# Fitting a minibinder to a DinB-like domain-containing protein

The binder covers a surface of helices, loops and a short stretch of strand on its target, a DinB-like domain-containing protein. Aromatic rings lie among polar and charged groups across this patch.

Target sequence: MISHNLNHTEYNSYYKAYIDNATNDDIVEGLEKNLETVVEFYSSIRSDKHDYAYAEGKWTVKDVLLHVIDTERIFAYRALRIGRYDKTPLTGFEQDDYVINGNTKYRTLDSLLEEYITVRQATISLYKSFNSETLEYLGEASGFPISVRALGYIITGHENHHNQLIKERYL

The 78-residue minibinder meets it with helix 2, helix 3 and a C-terminal tail.

Starting binder sequence: LKNLTEADRALLRLAREFVRQIQQAAADGASPSELRKMQMSFSVELYKNAVNDAVLKVAQDELHDAFVEAMKDNPQQF

Predicted structure:
């Protein structure tokens, strides 16, 4: 359990399952591996599923991918600020509003995957720049302390959760 | 985790009240988004009230376990 290597005050308990779902104990290795596996996974999904939701009110496949991308951008932004020893309390975001305003009906899955790749490459570059001390830096987001390393584990753990949900409920 | 203070006991009582609220909200049909917001805000409140790190861990684990249980019948988001 990766969360056993972190203090429980390094993340809101809500994130415990995501941290334990992370791809690798080494954050950069996990980010790099998932760039390949996530792109391969979404690329394998038939085009008639791209706007599919398994029930009324649920996100489409494209909505889920947008949510994963948006979440990574926000978490990498937090990692940047906290990794620079910025103690400013960082606000949360309403993910349902982000998906609604993401208007994925006007986007192709391919355009979303292009965005995923560029965002992930930037995240990889950021995490490669962090030394072991920086990874333990603690900041605040949504009213709770959060470490740079916790954010890195959540990025891959969160997308792994959504990939599994798509496999189980969408395909 | 010996010699619990009254503050420690109050934190554990607060955690159990939060667990009860999550269980009740799930029984009442609360959405996954509502349950997530509840768990996140309750975790913040436990953190703000804690003075003992080991007691906070116990409280946080109890809250998280209740949330996981509440989501088992509706696991599809977040």
């Amino acid at each position: 359990m990766i969360s056993h290597n972190l203090n429980h005050t390094e993340y809101n308990s809500y994130y415990k399952a995501y941290i334990d779902n992370a791809t690798n104990d080494d954050i950069v290795e996990g980010l790099e591996k998932n760039l390949e596996t996530v792109v391969e996974f979404y690329s394998s999904i038939r085009s008639d599923k791209h706007d599919y939701a398994y029930a009324e009110g649920k996100w489409t496949v494209k909505d889920v991918l947008l949510h994963v991308i948006d979440t990574e951008r926000i978490f990498a932004y937090r990692a940047l600020r906290i990794g620079r020893y910025d103690k400013t309390p960082l606000t949360g975001f309403e993910q349902d509003d982000y998906v609604i305003n993401g208007n994925t009906k006007y986007r192709t899955l391919d355009s979303l995957l292009e965005e995923y790749i560029t965002v992930r490459q930037a995240t990889i570059s950021l995490y490669k720049s962090f030394n072991s001390e920086t990874l333990e830096y603690l900041g605040e987001a949504s009213g709770f302390p959060i470490s740079v390393r916790a954010l890195g584990y959540i990025i891959t753990g969160h997308e792994n959760h959504h990939n599994q949900l798509i496999k189980e409920r969408y395909l | 985790l010996k010699n619990l203070t009254e503050a420690d006991r109050a934190l554990l009582r607060l955690a159990r009240e939060f667990v009860r609220q999550i269980q009740q909200a799930a029984a009442d049909g609360a959405s996954p988004s509502e349950l997530r917001k509840m768990q996140m805000s309750f975790s913040v409140e436990l953190y703000k009230n804690a003075v003992n790190d080991a007691v906070l861990k116990v409280a946080q684990d109890e809250l998280h376990d209740a949330f996981v249980e509440a989501m088992k019948d509706n696991p599809q988001q977040f």

All structures and effects here are computational predictions, assessed at the interface, rather than measurements. Each trial modifies the parent sequence, meaning the best design so far, and is compared with it. Replacements are always in the binder.

## The face of helix 2

Problem 1. Briefly: Arg36 to Trp and binding?

Solution. It greatly impairs predicted binding, so Arg36 stays. Arginine rests against target Tyr14 and Gln95, whereas the tryptophan variant cannot be placed reliably on the target. The rigid double ring may be too bulky for a site that accepts a flexible chain.

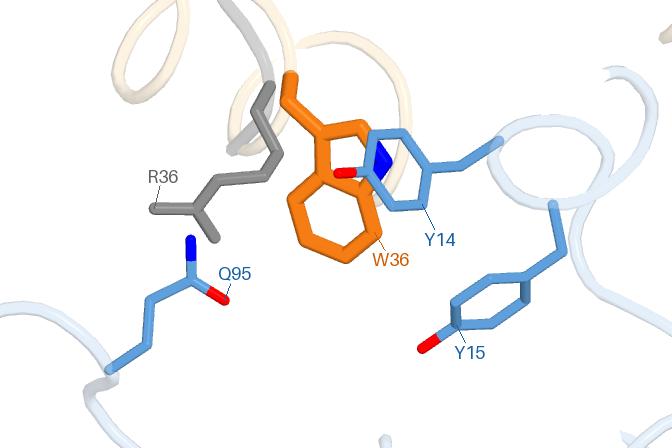
Arg36 to Trp is overlaid on the parent's pose near target Tyr14, Tyr15 and Gln95, with the old side chain gray, the new one orange and target residues blue. These views use one predicted model apiece and draw its polar contacts as dashes; the discussion ignores those that don't recur across predictions.

Problem 2. Does Ser43 to Asp make this a better binder?

Solution. Yes, it is predicted to, and Asp43 enters the parent sequence. Like serine, aspartate hydrogen-bonds to the side chain and backbone of target Ser13, but it trades a bond to target Asn12 for packing against Asn12 and Phe144. Its carboxylate may accept hydrogen bonds more strongly, outweighing the lost contacts of binder Gln60 with target Ser13 and binder Asp61 with target Lys16.

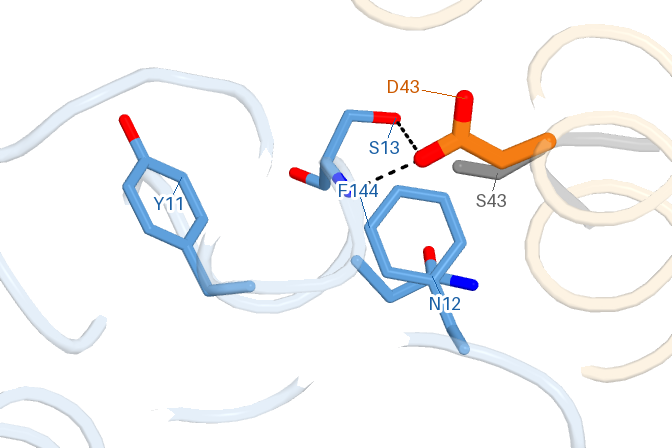
Ser43 to Asp is shown with target Tyr11, Asn12, Ser13 and Phe144.

Problem 3. What happens to binding in the Gln39 to His variant?

Solution. Predicted binding goes up, and His39 is kept. Both residues lie against target Tyr14, but histidine hydrogen-bonds to its backbone, whereas the parent's glutamine bonds to target Ser13. The ring plausibly combines packing with a well-oriented polar group. Elsewhere, binder Gln60 touches Ser13 again and binder Asp61 regains its salt bridge to target Lys16, although binder Lys57 also nears that positive charge.

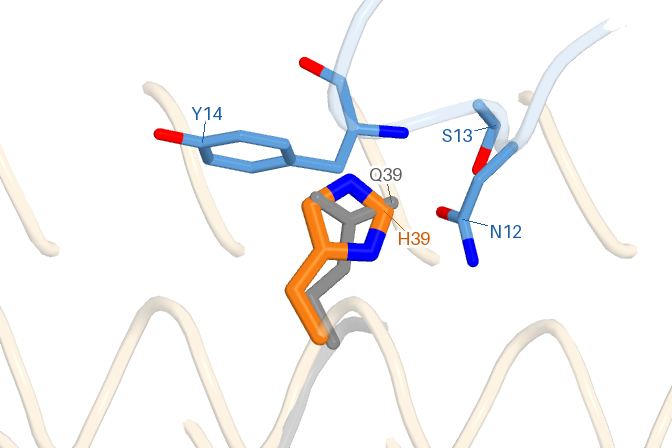
Gln39 to His is shown with target Asn12, Ser13 and Tyr14.

Problem 4. What happens to affinity for the target when Arg36 to Tyr is introduced?

Solution. Computed affinity falls, so the parent sequence stands. Tyrosine preserves the packing against target Tyr14 and Gln95, and the backbone of binder Phe78 gains a hydrogen bond to Tyr14. These contacts do not explain the decline, though both aromatic replacements suggest that arginine's flexibility or charge matters.

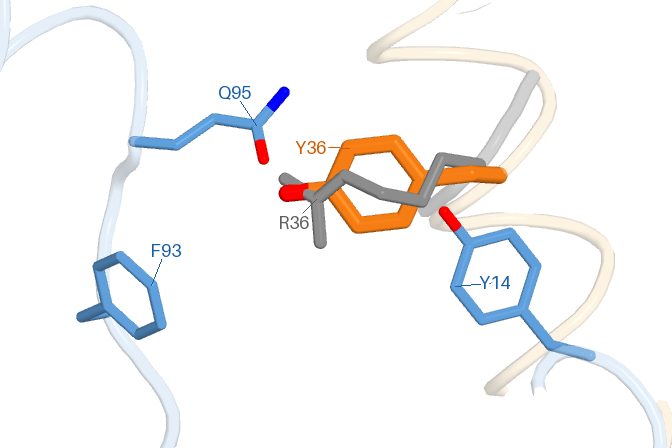
Arg36 to Tyr is shown with target Tyr14, Phe93 and Gln95.

## The tail and the first two helices

Problem 5. Briefly: what do Asp43 to Trp and Phe78 to Gln together do to binding?

Solution. They severely impair it in the model, and neither is kept. In the parent, Asp43 hydrogen-bonds to target Ser13, while Phe78, at the tail's tip, touches target Tyr14 and bonds through its backbone to target Tyr18 and His162. The variant has no dependable bound arrangement. Crowding at position 43 is plausible, but this trial cannot separate the replacements.

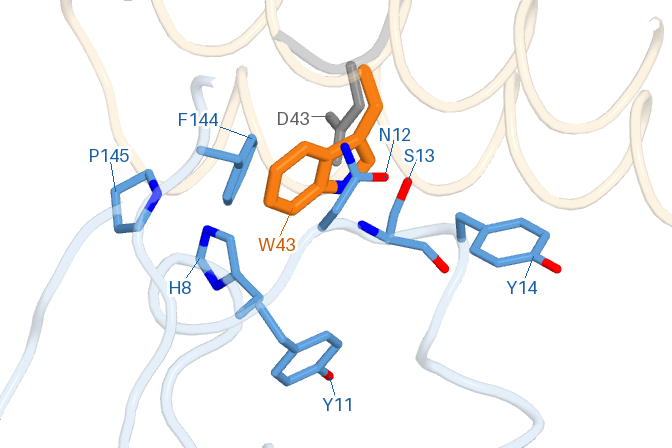
Asp43 to Trp is overlaid on the parent's pose near target Asn12, Ser13, Tyr14 and Phe144.

Problem 6. Do Pro75 to Asp and Phe78 to Leu make this a better binder?

Solution. No, it is predicted to be about the same, and the parent sequence stays. In the tail, Asp75 forms a salt bridge with target Arg169 where proline only packs. Leu78 gives up phenylalanine's contacts and merely grazes target Trp59, His161 and His162. A gain and a loss may cancel, or both may matter little.

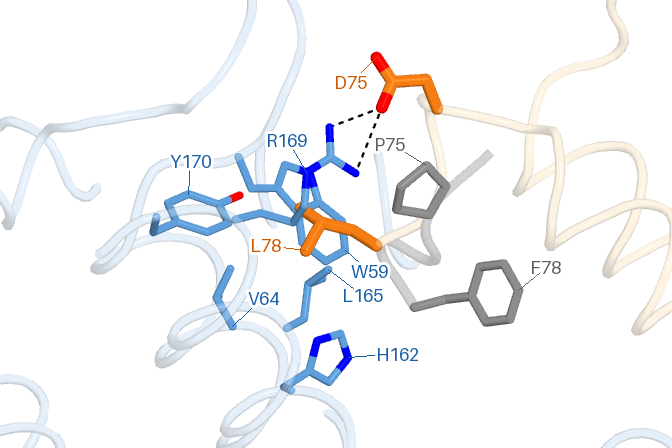
Pro75 to Asp and Phe78 to Leu appear near target Trp59, His162 and Arg169, with the parent overlaid on the variant's pose.

Problem 7. What happens to binding in the Val19 to Gly variant?

Solution. It is expected to stay put, and Val19 remains. Neither residue makes a lasting target contact from this position in helix 1, which probably explains the indifference. Glycine generally destabilizes helices, however, a cost that an assessment of the interface could miss.

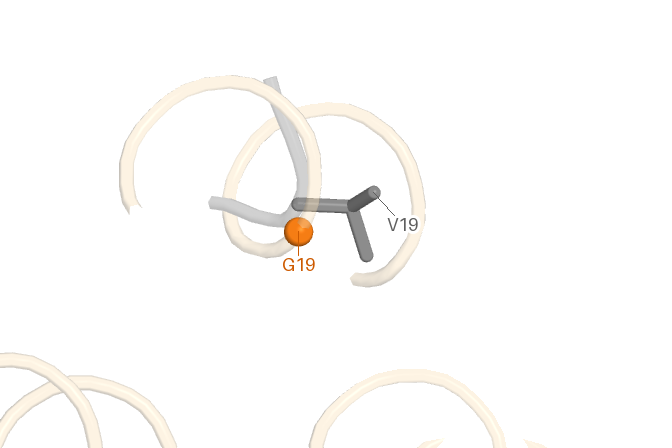
Val19 to Gly is shown with no target residue close enough to draw.

Problem 8. What happens to affinity when Phe78 to Ile is introduced?

Solution. Modelled affinity holds steady, and Phe78 is retained. Isoleucine loses the packing against target Tyr14 and the backbone hydrogen bonds, only brushing target Tyr18 and His161. Meanwhile, binder Asn74, Pro75 and Gln76 gain contacts with target Lys58, His161 and Trp59, respectively. The tail seems able to compensate by rearranging.

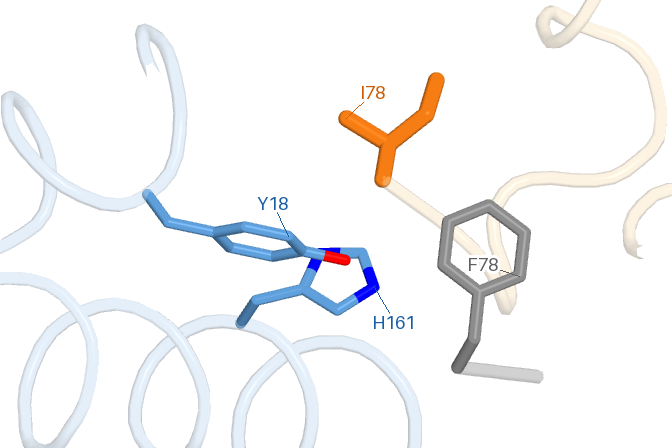
Phe78 to Ile appears near target Tyr18 and His161, with the parent overlaid on the variant's pose.

## Helix 3 and the adjoining end of helix 2

Problem 9. Briefly: Asp61 to Trp and binding?

Solution. It impairs predicted binding, so Asp61 stays. This helix 3 aspartate forms a salt bridge with target Lys16, while tryptophan simply leans against the lysine. Losing the charge pair probably accounts for the decline, even though binder Lys57 no longer sits close to the like-charged Lys16.

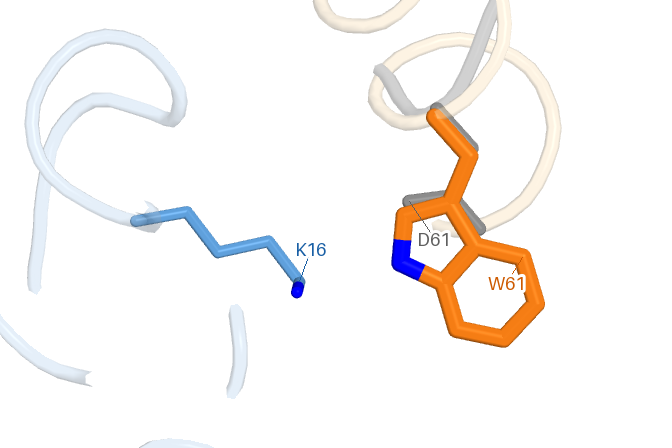
Asp61 to Trp is shown with target Lys16.

Problem 10. Do Tyr47 to Leu and Phe67 to Met make this a better binder?

Solution. Yes, by prediction they do, and both join the parent sequence. On helix 2, Leu47 keeps tyrosine's packing against target Phe144 and Pro145 but loses target Thr9. On helix 3, Met67 meets target Tyr14 as phenylalanine does.

Elsewhere, binder Phe78 gains packing against target Tyr15, Thr71 and His158, while binder His64 loses its hydrogen bond to the backbone of target Ser13. The smaller, more pliable hydrophobic side chains may settle better against the target's rings, but neither can be credited alone.

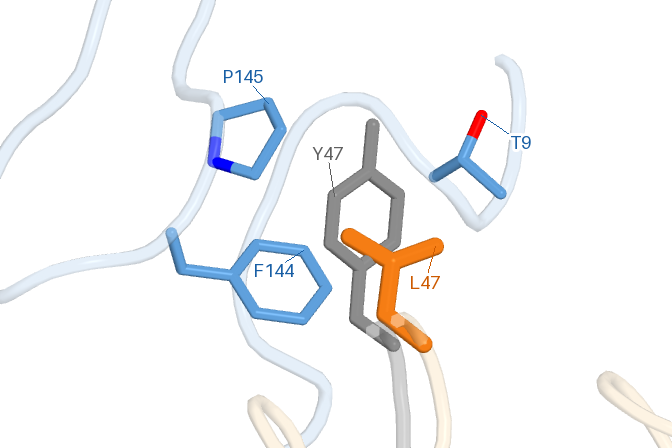
Tyr47 to Leu is shown with target Thr9, Phe144 and Pro145.

Problem 11. What happens to binding in the Asp43 to Tyr variant?

Solution. Predicted binding goes down sharply, and Asp43 remains. Aspartate fits against target Asn12 and Phe144 while hydrogen-bonding to Ser13; with tyrosine, no trustworthy complex emerges. This single replacement suggests that the site lacks room for a large ring, consistent with the trial containing Trp43.

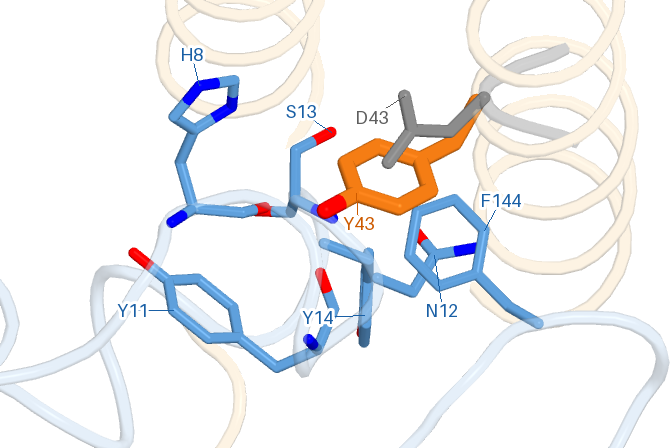
Asp43 to Tyr is overlaid on the parent's pose near target Asn12, Ser13, Tyr14 and Phe144.

Problem 12. What happens to affinity when Asp61 to Gln is introduced?

Solution. Computed affinity falls, and the replacement is dropped. The salt bridge to target Lys16 gives way to a glancing contact. Binder Gln60 also loses a hydrogen bond to target His8, and binder Met67 parts from target Tyr14. Since neutral glutamine and tryptophan both fare worse, the negative charge appears to matter.

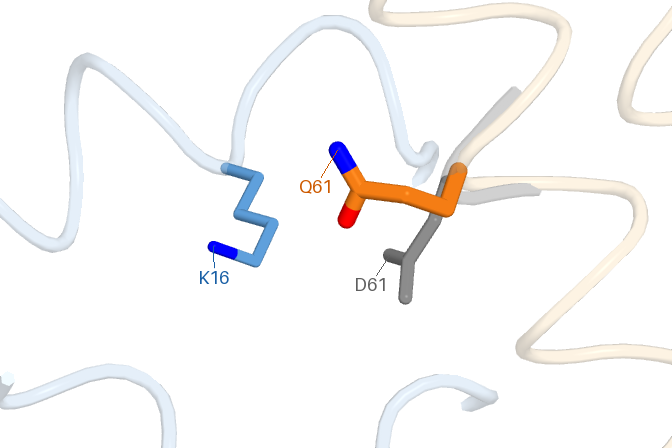
Asp61 to Gln is shown with target Lys16.

## Around target Tyr14

Problem 13. Briefly: His39 to Leu and binding?

Solution. It impairs modelled binding, so His39 stays. In the current parent, histidine hydrogen-bonds to both target Ser13 and the backbone of Tyr14. Leucine still lies against Tyr14, but its side chain cannot form those bonds, and binder Gln60 loses touch with Ser13. Packing alone seems a poor substitute beside these polar groups.

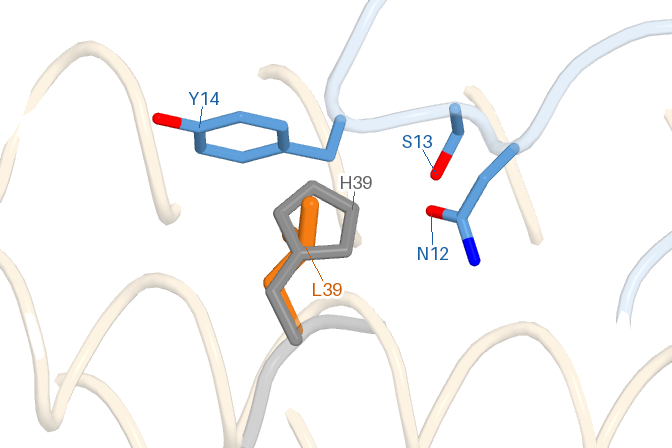
His39 to Leu is shown with target Asn12, Ser13 and Tyr14.

Problem 14. Does Gln77 to Phe make this a better binder?

Solution. No, predicted binding is essentially no different, and Gln77 remains. Phenylalanine keeps the packing against target Trp59, loses the hydrogen bond to it and reaches target Gln95. Its backbone bonds shift from target His67 and His162 to Tyr14 and Tyr18. Binder His64 gains contact with target Ala17, while binder Phe78 leaves target Tyr15, Tyr18 and Thr71. Again, the tail apparently exchanges contacts of similar worth.

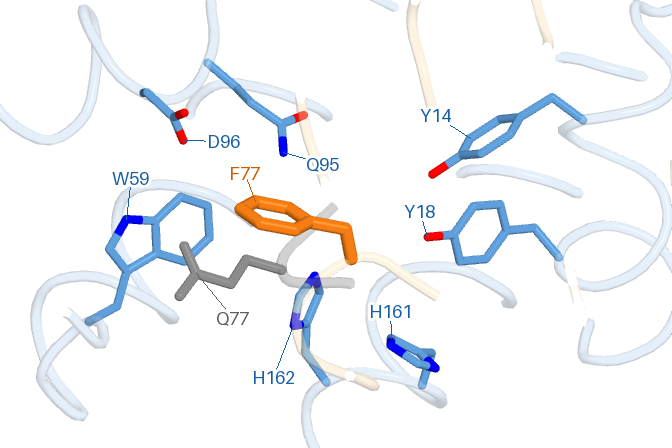
Gln77 to Phe is shown with target Tyr14, Tyr18, Trp59 and Gln95.

Problem 15. What happens to binding in the variant with Met40 to Lys and Met67 to Leu?

Solution. It is predicted to go down steeply, and both methionines stay. On helix 2, Lys40 retains contacts with target Asn12 and Tyr14 but replaces packing against Tyr15 with a hydrogen bond. Leu67 still touches Tyr14. Among other shifts, binder His39 loses its bond to the Tyr14 backbone, and binder Val44 leaves target Gly143. Partly burying lysine's charge could be costly, though neither replacement is tested alone.

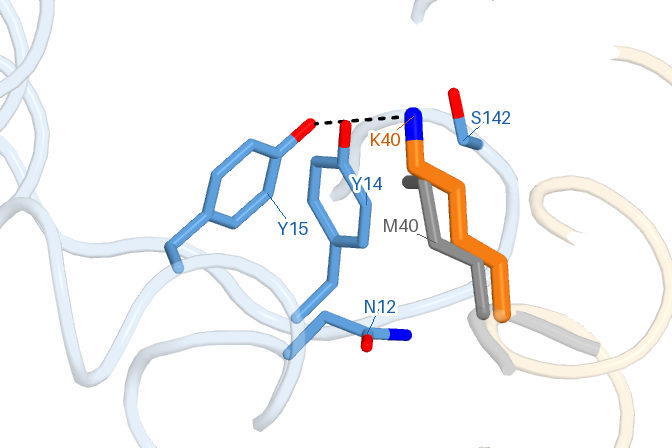
Met40 to Lys is shown with target Asn12, Tyr14, Tyr15 and Ser142.

## The whole interface

The best design comes from trial 10 and carries Gln39 to His, Ser43 to Asp, Tyr47 to Leu and Phe67 to Met. It is predicted to bind far better than the starting design, with a confidently modelled interface.

Final binder sequence: LKNLTEADRALLRLAREFVRQIQQAAADGASPSELRKMHMSFDVELLKNAVNDAVLKVAQDELHDAMVEAMKDNPQQF

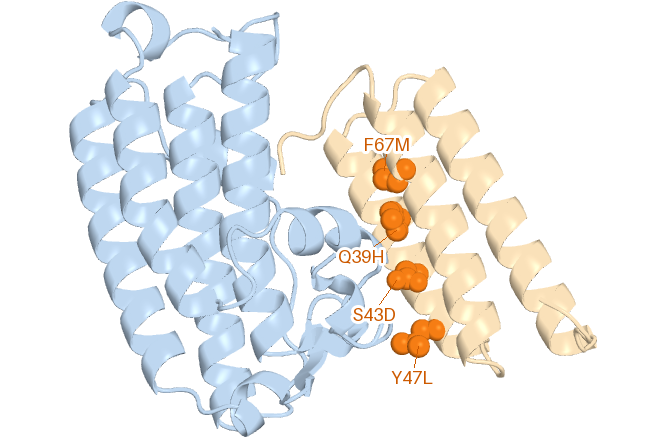
The final complex shows the target in pale blue and the binder in pale orange, with side chains that differ from the start as orange spheres.

The predictions favor a helix 2 that combines hydrogen bonding and packing along target Asn12 to Tyr15: a compact acceptor, aspartate, at binder position 43, a polar ring, histidine, at 39, and flexible arginine at 36. On helix 3, they favor a negative charge at 61, opposite target Lys16. Hydrophobic Met40, Leu47 and Met67 appear to suit the target's aromatic patches, although that evidence comes only from paired replacements.

They argue against large aromatics at binder positions 36 and 43, a purely nonpolar side chain at 39, a neutral one at 61 and, tentatively, lysine at 40. Replacements confined to the tail reshuffle its contacts with little predicted effect, so the modelled interface seems to rest chiefly on helices 2 and 3.